# Side-chain swaps in an antibody Fv against acyl-CoA-binding protein

The target is acyl-CoA-binding protein from Pseudomonas.

Target sequence: MNELDQRFKRATEIANRDIGFKPEAAVLLRSYALYKQATIGDIEGERPEPDEVVDIAKYAAWEQLEGMSSDEAKQQYVNLVEKTLAE

Starting Fv, numbered sequentially along each chain: VH: QVQLKESGPGILQPSQTLSLTCSFSGFSLDFEPNNSSWIRQPSGKGLEWLAHINFFDIKSYNPSLKSRLKISKDTSNNQVFLKITSVDTADTATYYCVQNNFLYWGQGTSVTVSS VL: DIVLTQSPGSLAVSLGQRATISCRASESLVYTGINFLHWYQQKPGQPPKLLIYRASRRASGIPDRFSGSGSRTDFTLTINPVEADDVATYYCQQNVSEPLTFGAGTKLEIK

A model of the two together, with the target as the first chain:
């Protein structure tokens, strides 16, 4: 596992479980999209129904990352988590 | 006020599947940032982390138990679940659900696996 | 797995005095300059309650007679002054690495 993969794994573990990690909703949504782009790649699956507000937001955020490489998504995810921890 | 309540079978026999439910009030799993963990404590002993699920369904498990554990949630009903397959007497414990980075703990549900 | 070793296993302290509880980690608990070590209080028949997070920050509603200190591998919970309501078992916990682990606990009693 290379250095970026190790940092990404660590950042994921911290963001999921840290008592002091309390990001605003916009930051959480972006971290979700970066995580999906990093682990799966470009968005898959059907668009959510119009009344599924949270799922619509998740889909839109991930779709905006279409074409971003896994490594770039990992790096941006790590940067976002570490910046949020410092706040 | 956020409140959590665990429910489970109380008593099982070895080899059965333990199913636990955590029900929430004062908080919405659909609309508010959240993360959930399950922790267990055998009588008179320490605490053991079992599993975690975050707002976006990213899951993690204690490696020593990983093959037997499944965590999931039903956000529309404000519930989080844990299943433990193939139980034995070592799984006897009080089981706690824990919310929002270990800030909120349920009162626990006692589970006994009797031979 | 990161092992957290608490000392003492039990402690008896007079009302109004200072109690000191140690937690030593088998590995550094630091990530990005933050110590991921937390302290909990568990009274008999109750779930654990968060006291201190990130080594030294008091959780909401925790009185300032509870304090945490230390870094990397050596951490201390201090209760000063000890009150009757503080009879409980105290646990340290780390979340810098999976699996998340707890110390074995320190039981505090009033003598």

All structures and effects here are a model's predictions rather than measurements, and real binding may differ.

## Light Tyr31Phe + Leu100Val

What happens when light Tyr31 loses its hydroxyl and light Leu100 is shortened?

Result: Predicted affinity is about the same, so the starting design remains the baseline. Phenylalanine gives up the hydrogen bond to target Glu82 but stays nestled among target Arg10, Ile14, Glu82 and Leu85, while valine still reaches target Arg17. The ring appears to matter more than its hydroxyl.

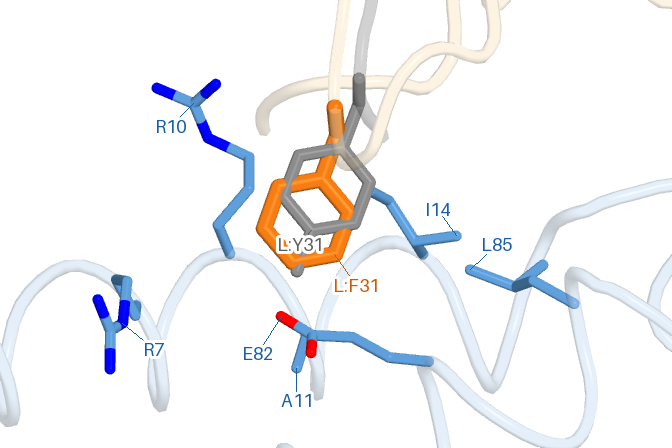
Light Tyr31Phe, with the old side chain gray, the new one orange and target residues, including Arg10, Ile14 and Glu82, blue. Each close-up shows one of several predicted models, with close polar atoms joined by dashes; only those that persist from model to model count as bonds in the text.

## Heavy Asn54Asp + Asn101Gly

How does the Fv fare with these heavy asparagines swapped for aspartate and glycine?

Result: Predicted affinity rises, and both swaps enter the baseline. Aspartate preserves the hydrogen bond to target Asn16. Glycine loses a bond to the backbone of target Asp18 and only grazes that loop. The loop may favor a smaller neighbor, or the added charge may complement target Arg17; the contacts alone do not explain the gain.

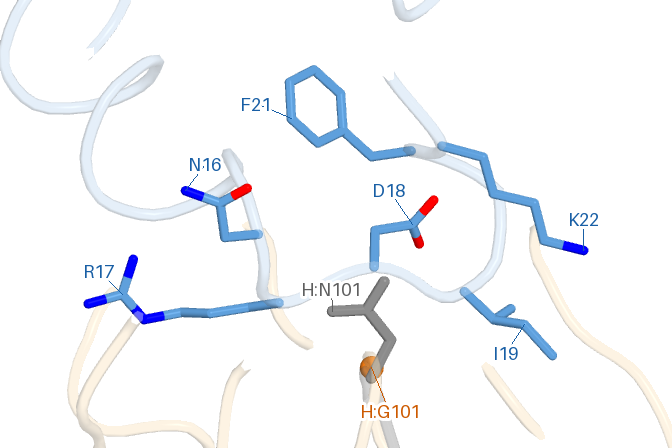
Heavy Asn101Gly beside target Arg17, Asp18 and Ile19.

## Light Phe36Ser + Glu98Asp

What follows from trading a light-chain ring for serine and shortening an acid?

Result: Predicted affinity is lower. Serine cannot replace the ring's contacts with target Ile14, Asp18 and Leu85. Aspartate retains the salt bridge to target Arg17, but a backbone hydrogen bond with target Glu13 disappears. Uncovering the hydrophobic patch is a likely cost.

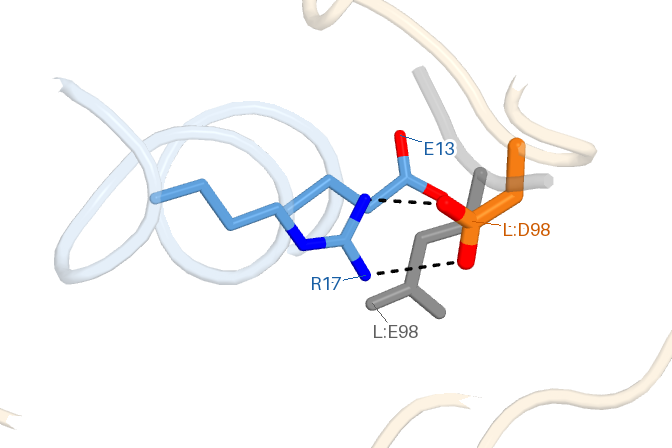
Light Glu98Asp with target Glu13 and Arg17.

## Light Thr32Ala + Val96Gly

Does trimming these light side chains to alanine and glycine make a difference?

Result: This variant has higher predicted affinity and becomes the baseline. Alanine rests against target Glu82, as threonine does. Valine only skims the target, whereas glycine forms a backbone hydrogen bond to target Arg10, and light Val30 gains one too. Smaller side chains may let the light loops settle around this arginine.

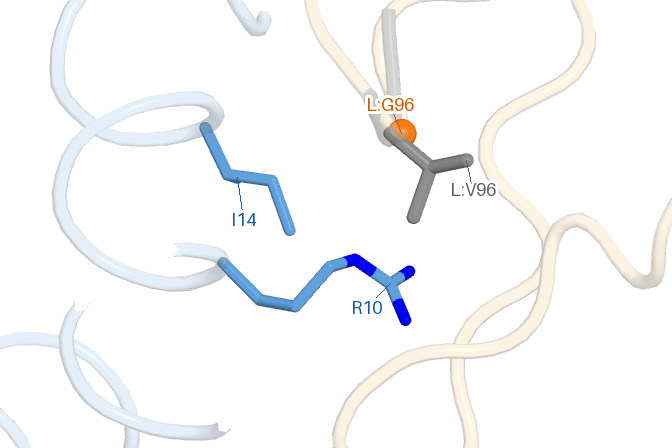
Light Val96Gly near target Arg10 and Ile14.

## Heavy Ser60Asn + light Arg54Lys

What is the effect of two conservative swaps, one polar and one basic?

Result: Predicted affinity falls. Asparagine loses serine's hydrogen bond to target Arg17. Lysine keeps the salt bridge to target Asp18, but lacks arginine's contact with target Gly20 and its bond to the backbone of target Leu85. Matching polarity and charge seems insufficient without matching geometry.

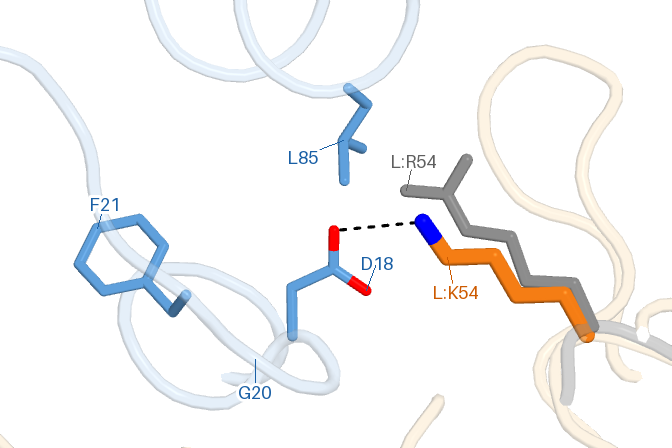
Light Arg54Lys with target Asp18, Gly20 and Leu85.

## Heavy His52Ser + light Ala32Arg

What happens when a heavy histidine shrinks to serine and a light alanine grows to arginine?

Result: Predicted affinity falls sharply. Histidine lies against target Asn16 and Arg17 and bonds to the former's backbone, while serine hardly reaches the target. The new arginine forms a salt bridge with target Glu82 but also approaches target Arg7, where repulsion may offset that attraction.

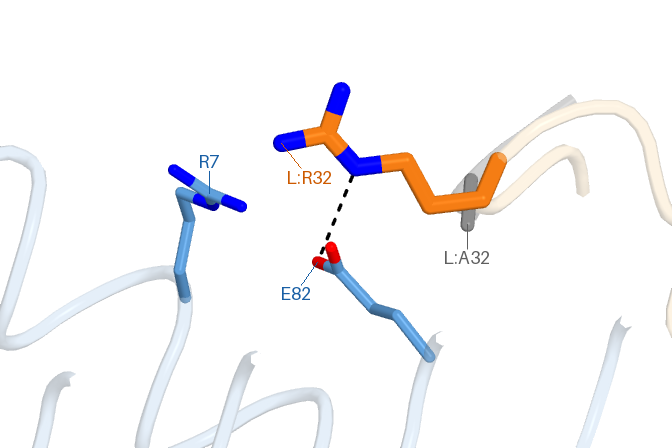
Light Ala32Arg with target Arg7 and Glu82.

## Heavy Gly101Asn + light Ile34Glu

How does restoring heavy Asn101 combine with an acid at light position 34?

Result: The pair gives lower predicted affinity. Asparagine regains its hydrogen bond to the backbone of target Asp18. Glutamate, however, finds no stable partner where isoleucine meets target Leu85. A charged group is probably a poor match for that nonpolar surface.

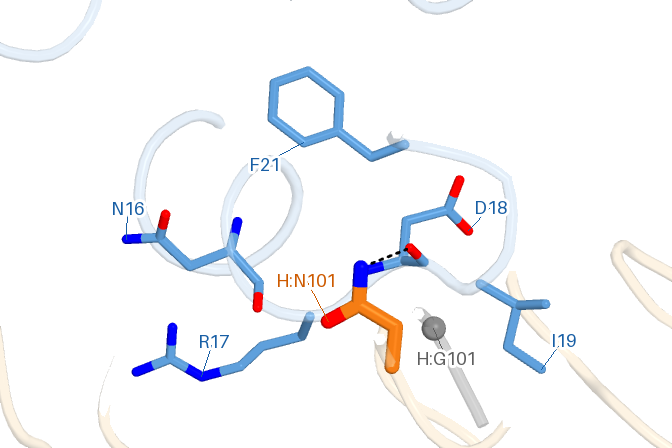
Heavy Gly101Asn beside target Arg17, Asp18 and Ile19.

## Heavy Asp54Val + light Tyr31Asn

What if a heavy aspartate becomes valine and a light tyrosine becomes asparagine?

Result: Predicted affinity falls. Valine still touches target Asn16. Asparagine bonds to target Glu13 but abandons tyrosine's contacts with target Ala11, Ile14, Glu82 and Leu85. The Fv shifts, and heavy His52 loses its hold on target Asn16. Since phenylalanine is tolerated at light 31, the missing ring is a plausible cause.

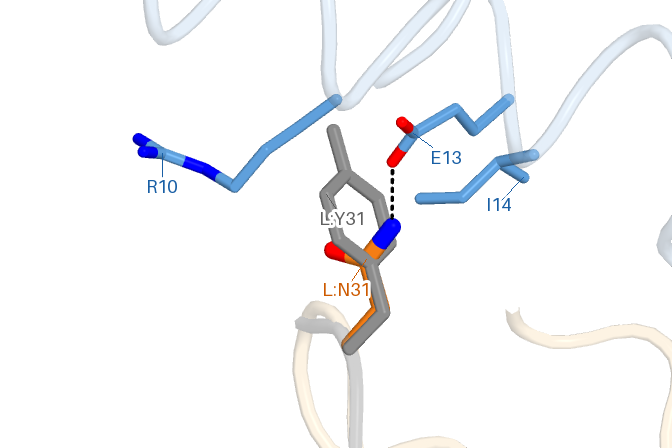
Light Tyr31Asn with target Arg10, Glu13 and Ile14, the old binder overlaid on the new pose.

## Heavy His52Tyr + light Arg54Ser

How does a larger ring at heavy 52 fare alongside serine at light 54?

Result: Predicted affinity is far lower. Tyrosine touches target Arg17 but loses histidine's bond to the backbone of target Asn16. Serine keeps none of arginine's contacts, including the salt bridge to target Asp18. The Fv repositions, suggesting that one or both original residues anchor it to this loop.

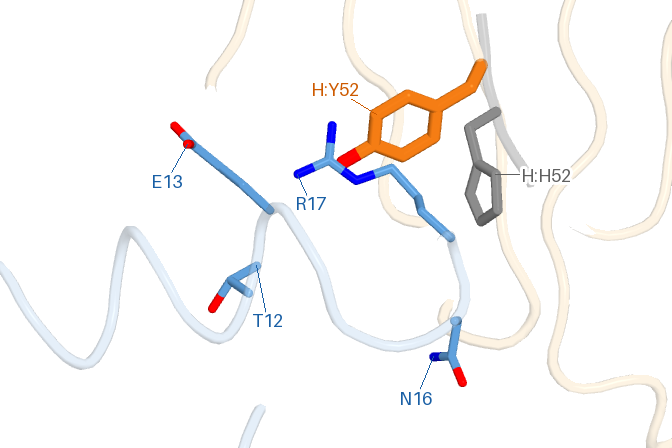
Heavy His52Tyr near target Glu13, Asn16 and Arg17.

## Heavy Gly101Gln + light Ala32Tyr

What comes of enlarging two small residues to glutamine and tyrosine?

Result: Predicted affinity falls steeply, although both side chains add contacts. Glutamine bonds to the backbones of target Asp18 and Phe21, and tyrosine extends beyond target Glu82 to Ile14 and Leu85. Meanwhile, light Val30 loses its bond to target Arg10, and heavy Asn35 its packing against target Asn16. The extra bulk may disturb the surrounding fit.

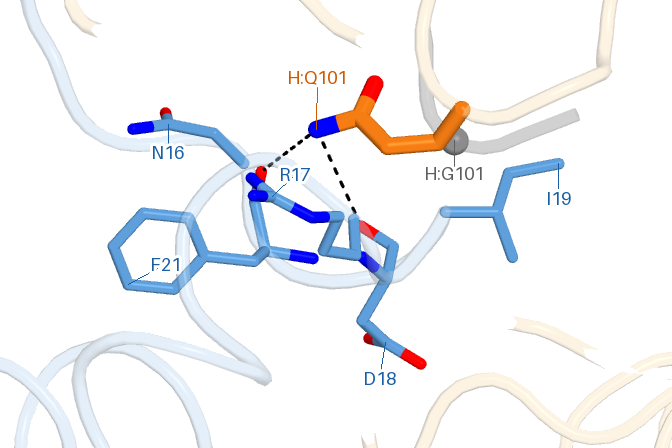
Heavy Gly101Gln beside target Asp18, Ile19 and Phe21.

## Light Arg54Tyr + Gly96Pro

What do tyrosine for arginine and proline for glycine do in the light chain?

Result: This variant's predicted affinity is much lower. Tyrosine replaces the salt bridge to target Asp18 with a hydrogen bond. Proline keeps the backbone bond to target Arg10 and touches target Ile14, but light Val30 no longer bonds to that arginine. Lost charge and a stiffer loop could both contribute.

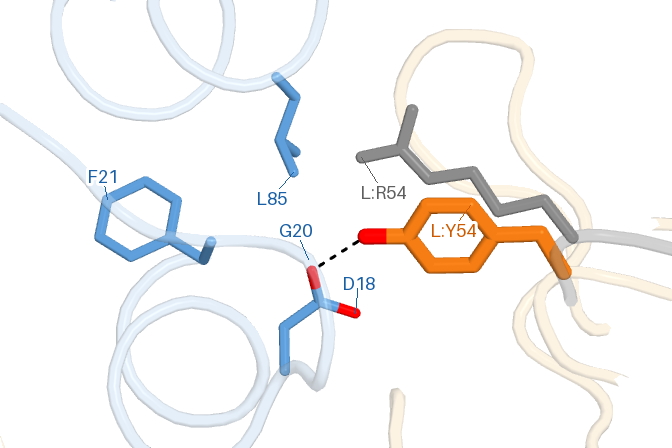
Light Arg54Tyr with target Asp18, Gly20 and Leu85.

## Heavy Asp30Leu + Ser60Arg

Does removing an acid and adding an arginine in the heavy chain matter?

Result: Predicted affinity is essentially unchanged, and the baseline stands. Heavy position 30 only brushes target Val54 either way. Arginine exchanges serine's hydrogen bond to target Arg17 for packing against target Thr12 and Arg17, which may compensate for bringing like charges together.

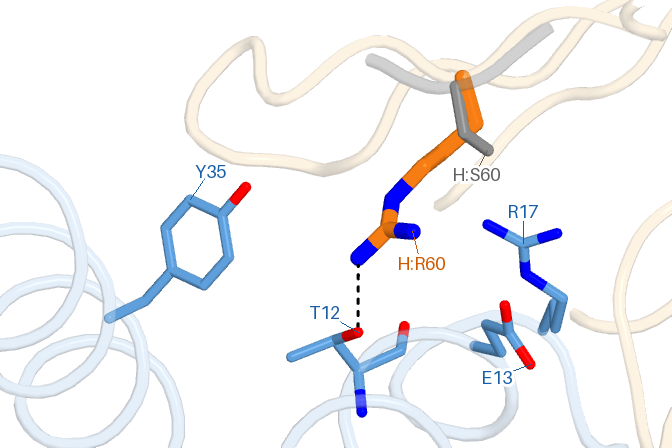
Heavy Ser60Arg near target Thr12 and Arg17.

## Heavy Phe56Tyr + light Glu98Trp

What happens when heavy Phe56 gains a hydroxyl and light Glu98 becomes tryptophan?

Result: Predicted affinity is lower. Tyrosine bonds to target Ser31 and Tyr77 but leaves phenylalanine's partners, target Leu28, Leu29, Val54 and Lys58. Tryptophan leans on target Arg17 without glutamate's salt bridge. The new interactions apparently fail to repay the lost packing and charge pairing.

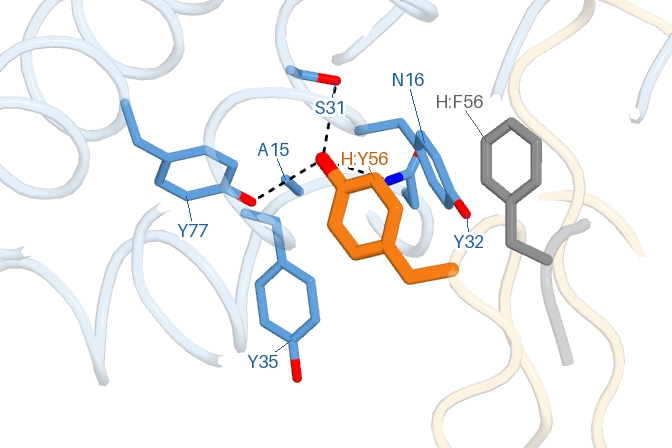
Heavy Phe56Tyr with target Ser31, Tyr32, Tyr35 and Tyr77, the old binder overlaid on the new pose.

## Heavy Pro33Gly + light Arg54Leu

How does the Fv respond to glycine for a heavy proline and leucine for a light arginine?

Result: A large fall in predicted affinity follows. Glycine loses proline's contacts with target Ala25 and Leu28 and may loosen its loop. Leucine still meets target Gly20, but its nonpolar side chain can neither pair with target Asp18 nor bond to the backbone of target Leu85.

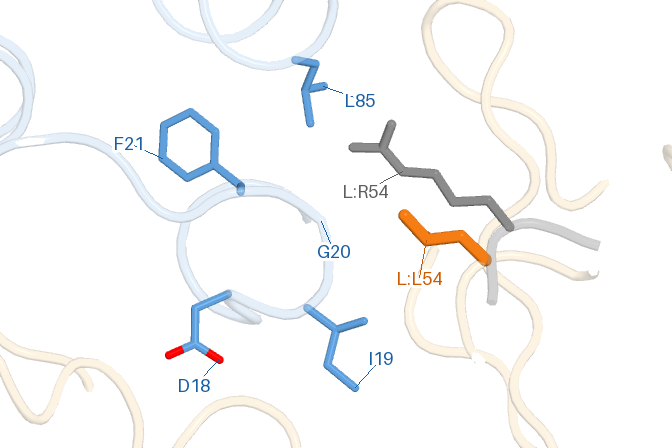
Light Arg54Leu with target Asp18, Gly20 and Leu85.

## Heavy His52Asp + Ile58Trp

What is the effect of placing aspartate and tryptophan in heavy CDR2?

Result: Predicted affinity falls. Aspartate gains a salt bridge to target Arg17 but forfeits histidine's bond to the backbone of target Asn16. Tryptophan keeps isoleucine's contact with target Tyr35 while trading target Tyr32 for Thr12. As with serine and tyrosine at heavy 52, losing the backbone bond may be costly.

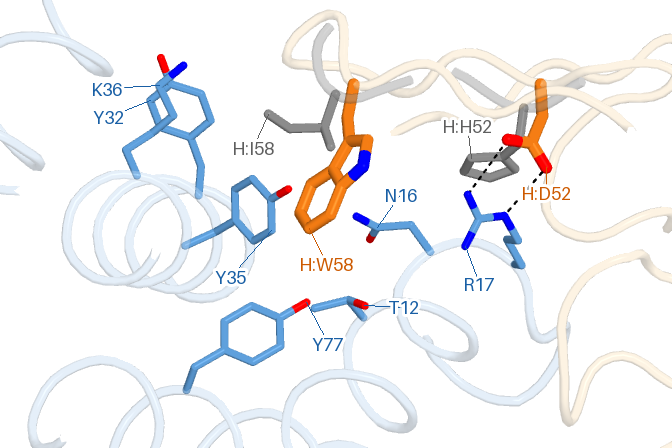
Heavy His52Asp + Ile58Trp with target Thr12, Asn16, Arg17 and Tyr35.

## Heavy Phe55Trp + light Asn95Ile

What follows from enlarging a heavy aromatic residue and making a light asparagine nonpolar?

Result: Predicted affinity rises, and both swaps join the baseline. Tryptophan maintains the contact with target Leu28 and also reaches target Ala25. Isoleucine gives up a hydrogen bond to the backbone of target Arg17 and instead fits against target Arg17 and Asp18. Broader packing at either site could account for the gain.

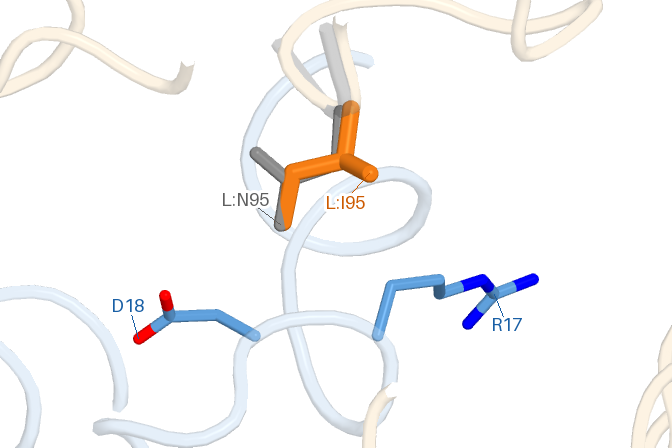
Light Asn95Ile beside target Arg17 and Asp18.

## Heavy Asn100His + Phe102Ile

What if heavy CDR3 gains a ring at position 100 and loses one at 102?

Result: Predicted affinity holds about level, so neither swap is kept. Whereas asparagine only grazes target Ile19, histidine sits against target Arg17. Isoleucine drops phenylalanine's contact with that same arginine, so the changes may cancel.

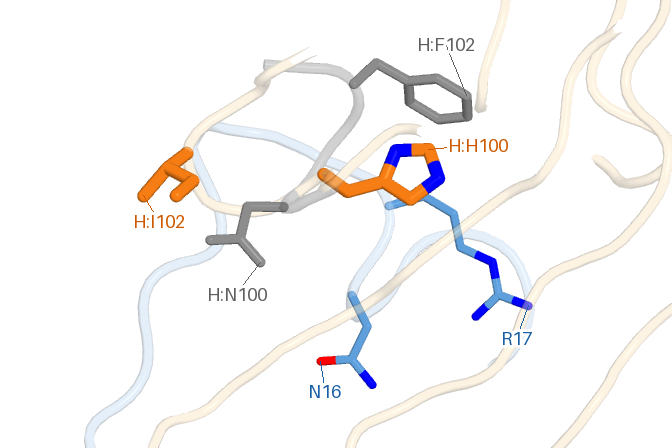
Heavy Asn100His + Phe102Ile near target Asn16 and Arg17.

## The final design

The best design carries heavy Asn54Asp + Phe55Trp + Asn101Gly and light Thr32Ala + Asn95Ile + Val96Gly. Its predicted affinity is far higher than the starting design's, and its interface is modelled with confidence. The swaps come in pairs, so none can be credited alone.

Final sequence: VH: QVQLKESGPGILQPSQTLSLTCSFSGFSLDFEPNNSSWIRQPSGKGLEWLAHIDWFDIKSYNPSLKSRLKISKDTSNNQVFLKITSVDTADTATYYCVQNGFLYWGQGTSVTVSS VL: DIVLTQSPGSLAVSLGQRATISCRASESLVYAGINFLHWYQQKPGQPPKLLIYRASRRASGIPDRFSGSGSRTDFTLTINPVEADDVATYYCQQIGSEPLTFGAGTKLEIK

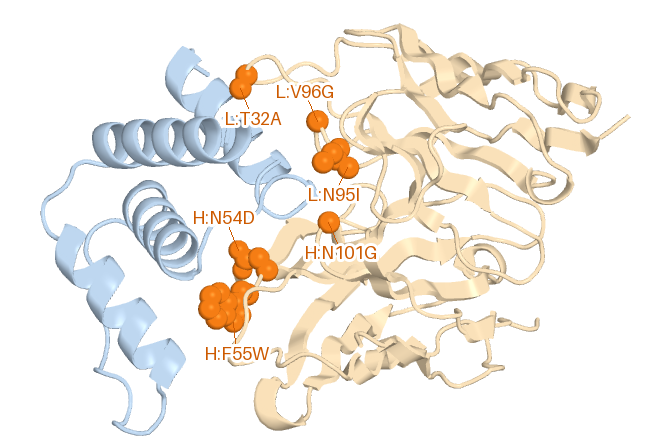
The final complex, with the target pale blue, the binder pale orange and side chains that differ from the start as orange spheres.

## What this target wants from a binder

The predictions favor a precise polar grip on the target loop from Asn16 to Gly20. That means histidine at heavy 52 for the backbone of target Asn16, arginine at light 54 for target Asp18 and nearby backbone groups, and glutamate at light 98 for target Arg17. Isoleucine at light 95 adds packing against the same loop.

On the helices, they favor aromatic and nonpolar side chains. A ring at light 31, together with light Ile34 and Phe36, covers the patch around target Ile14 and Leu85. Heavy Pro33, Trp55 and Phe56 gather around target Leu28, and heavy Ile58 meets target Tyr32 and Tyr35. Small residues appear to suit heavy 101 and light 32 and 96.

The predictions argue against adding bulk at those small positions, putting polar residues on the hydrophobic patches, or replacing heavy His52 or light Arg54. A new hydrogen bond or salt bridge is no guarantee of higher predicted affinity when existing contacts are lost along with it.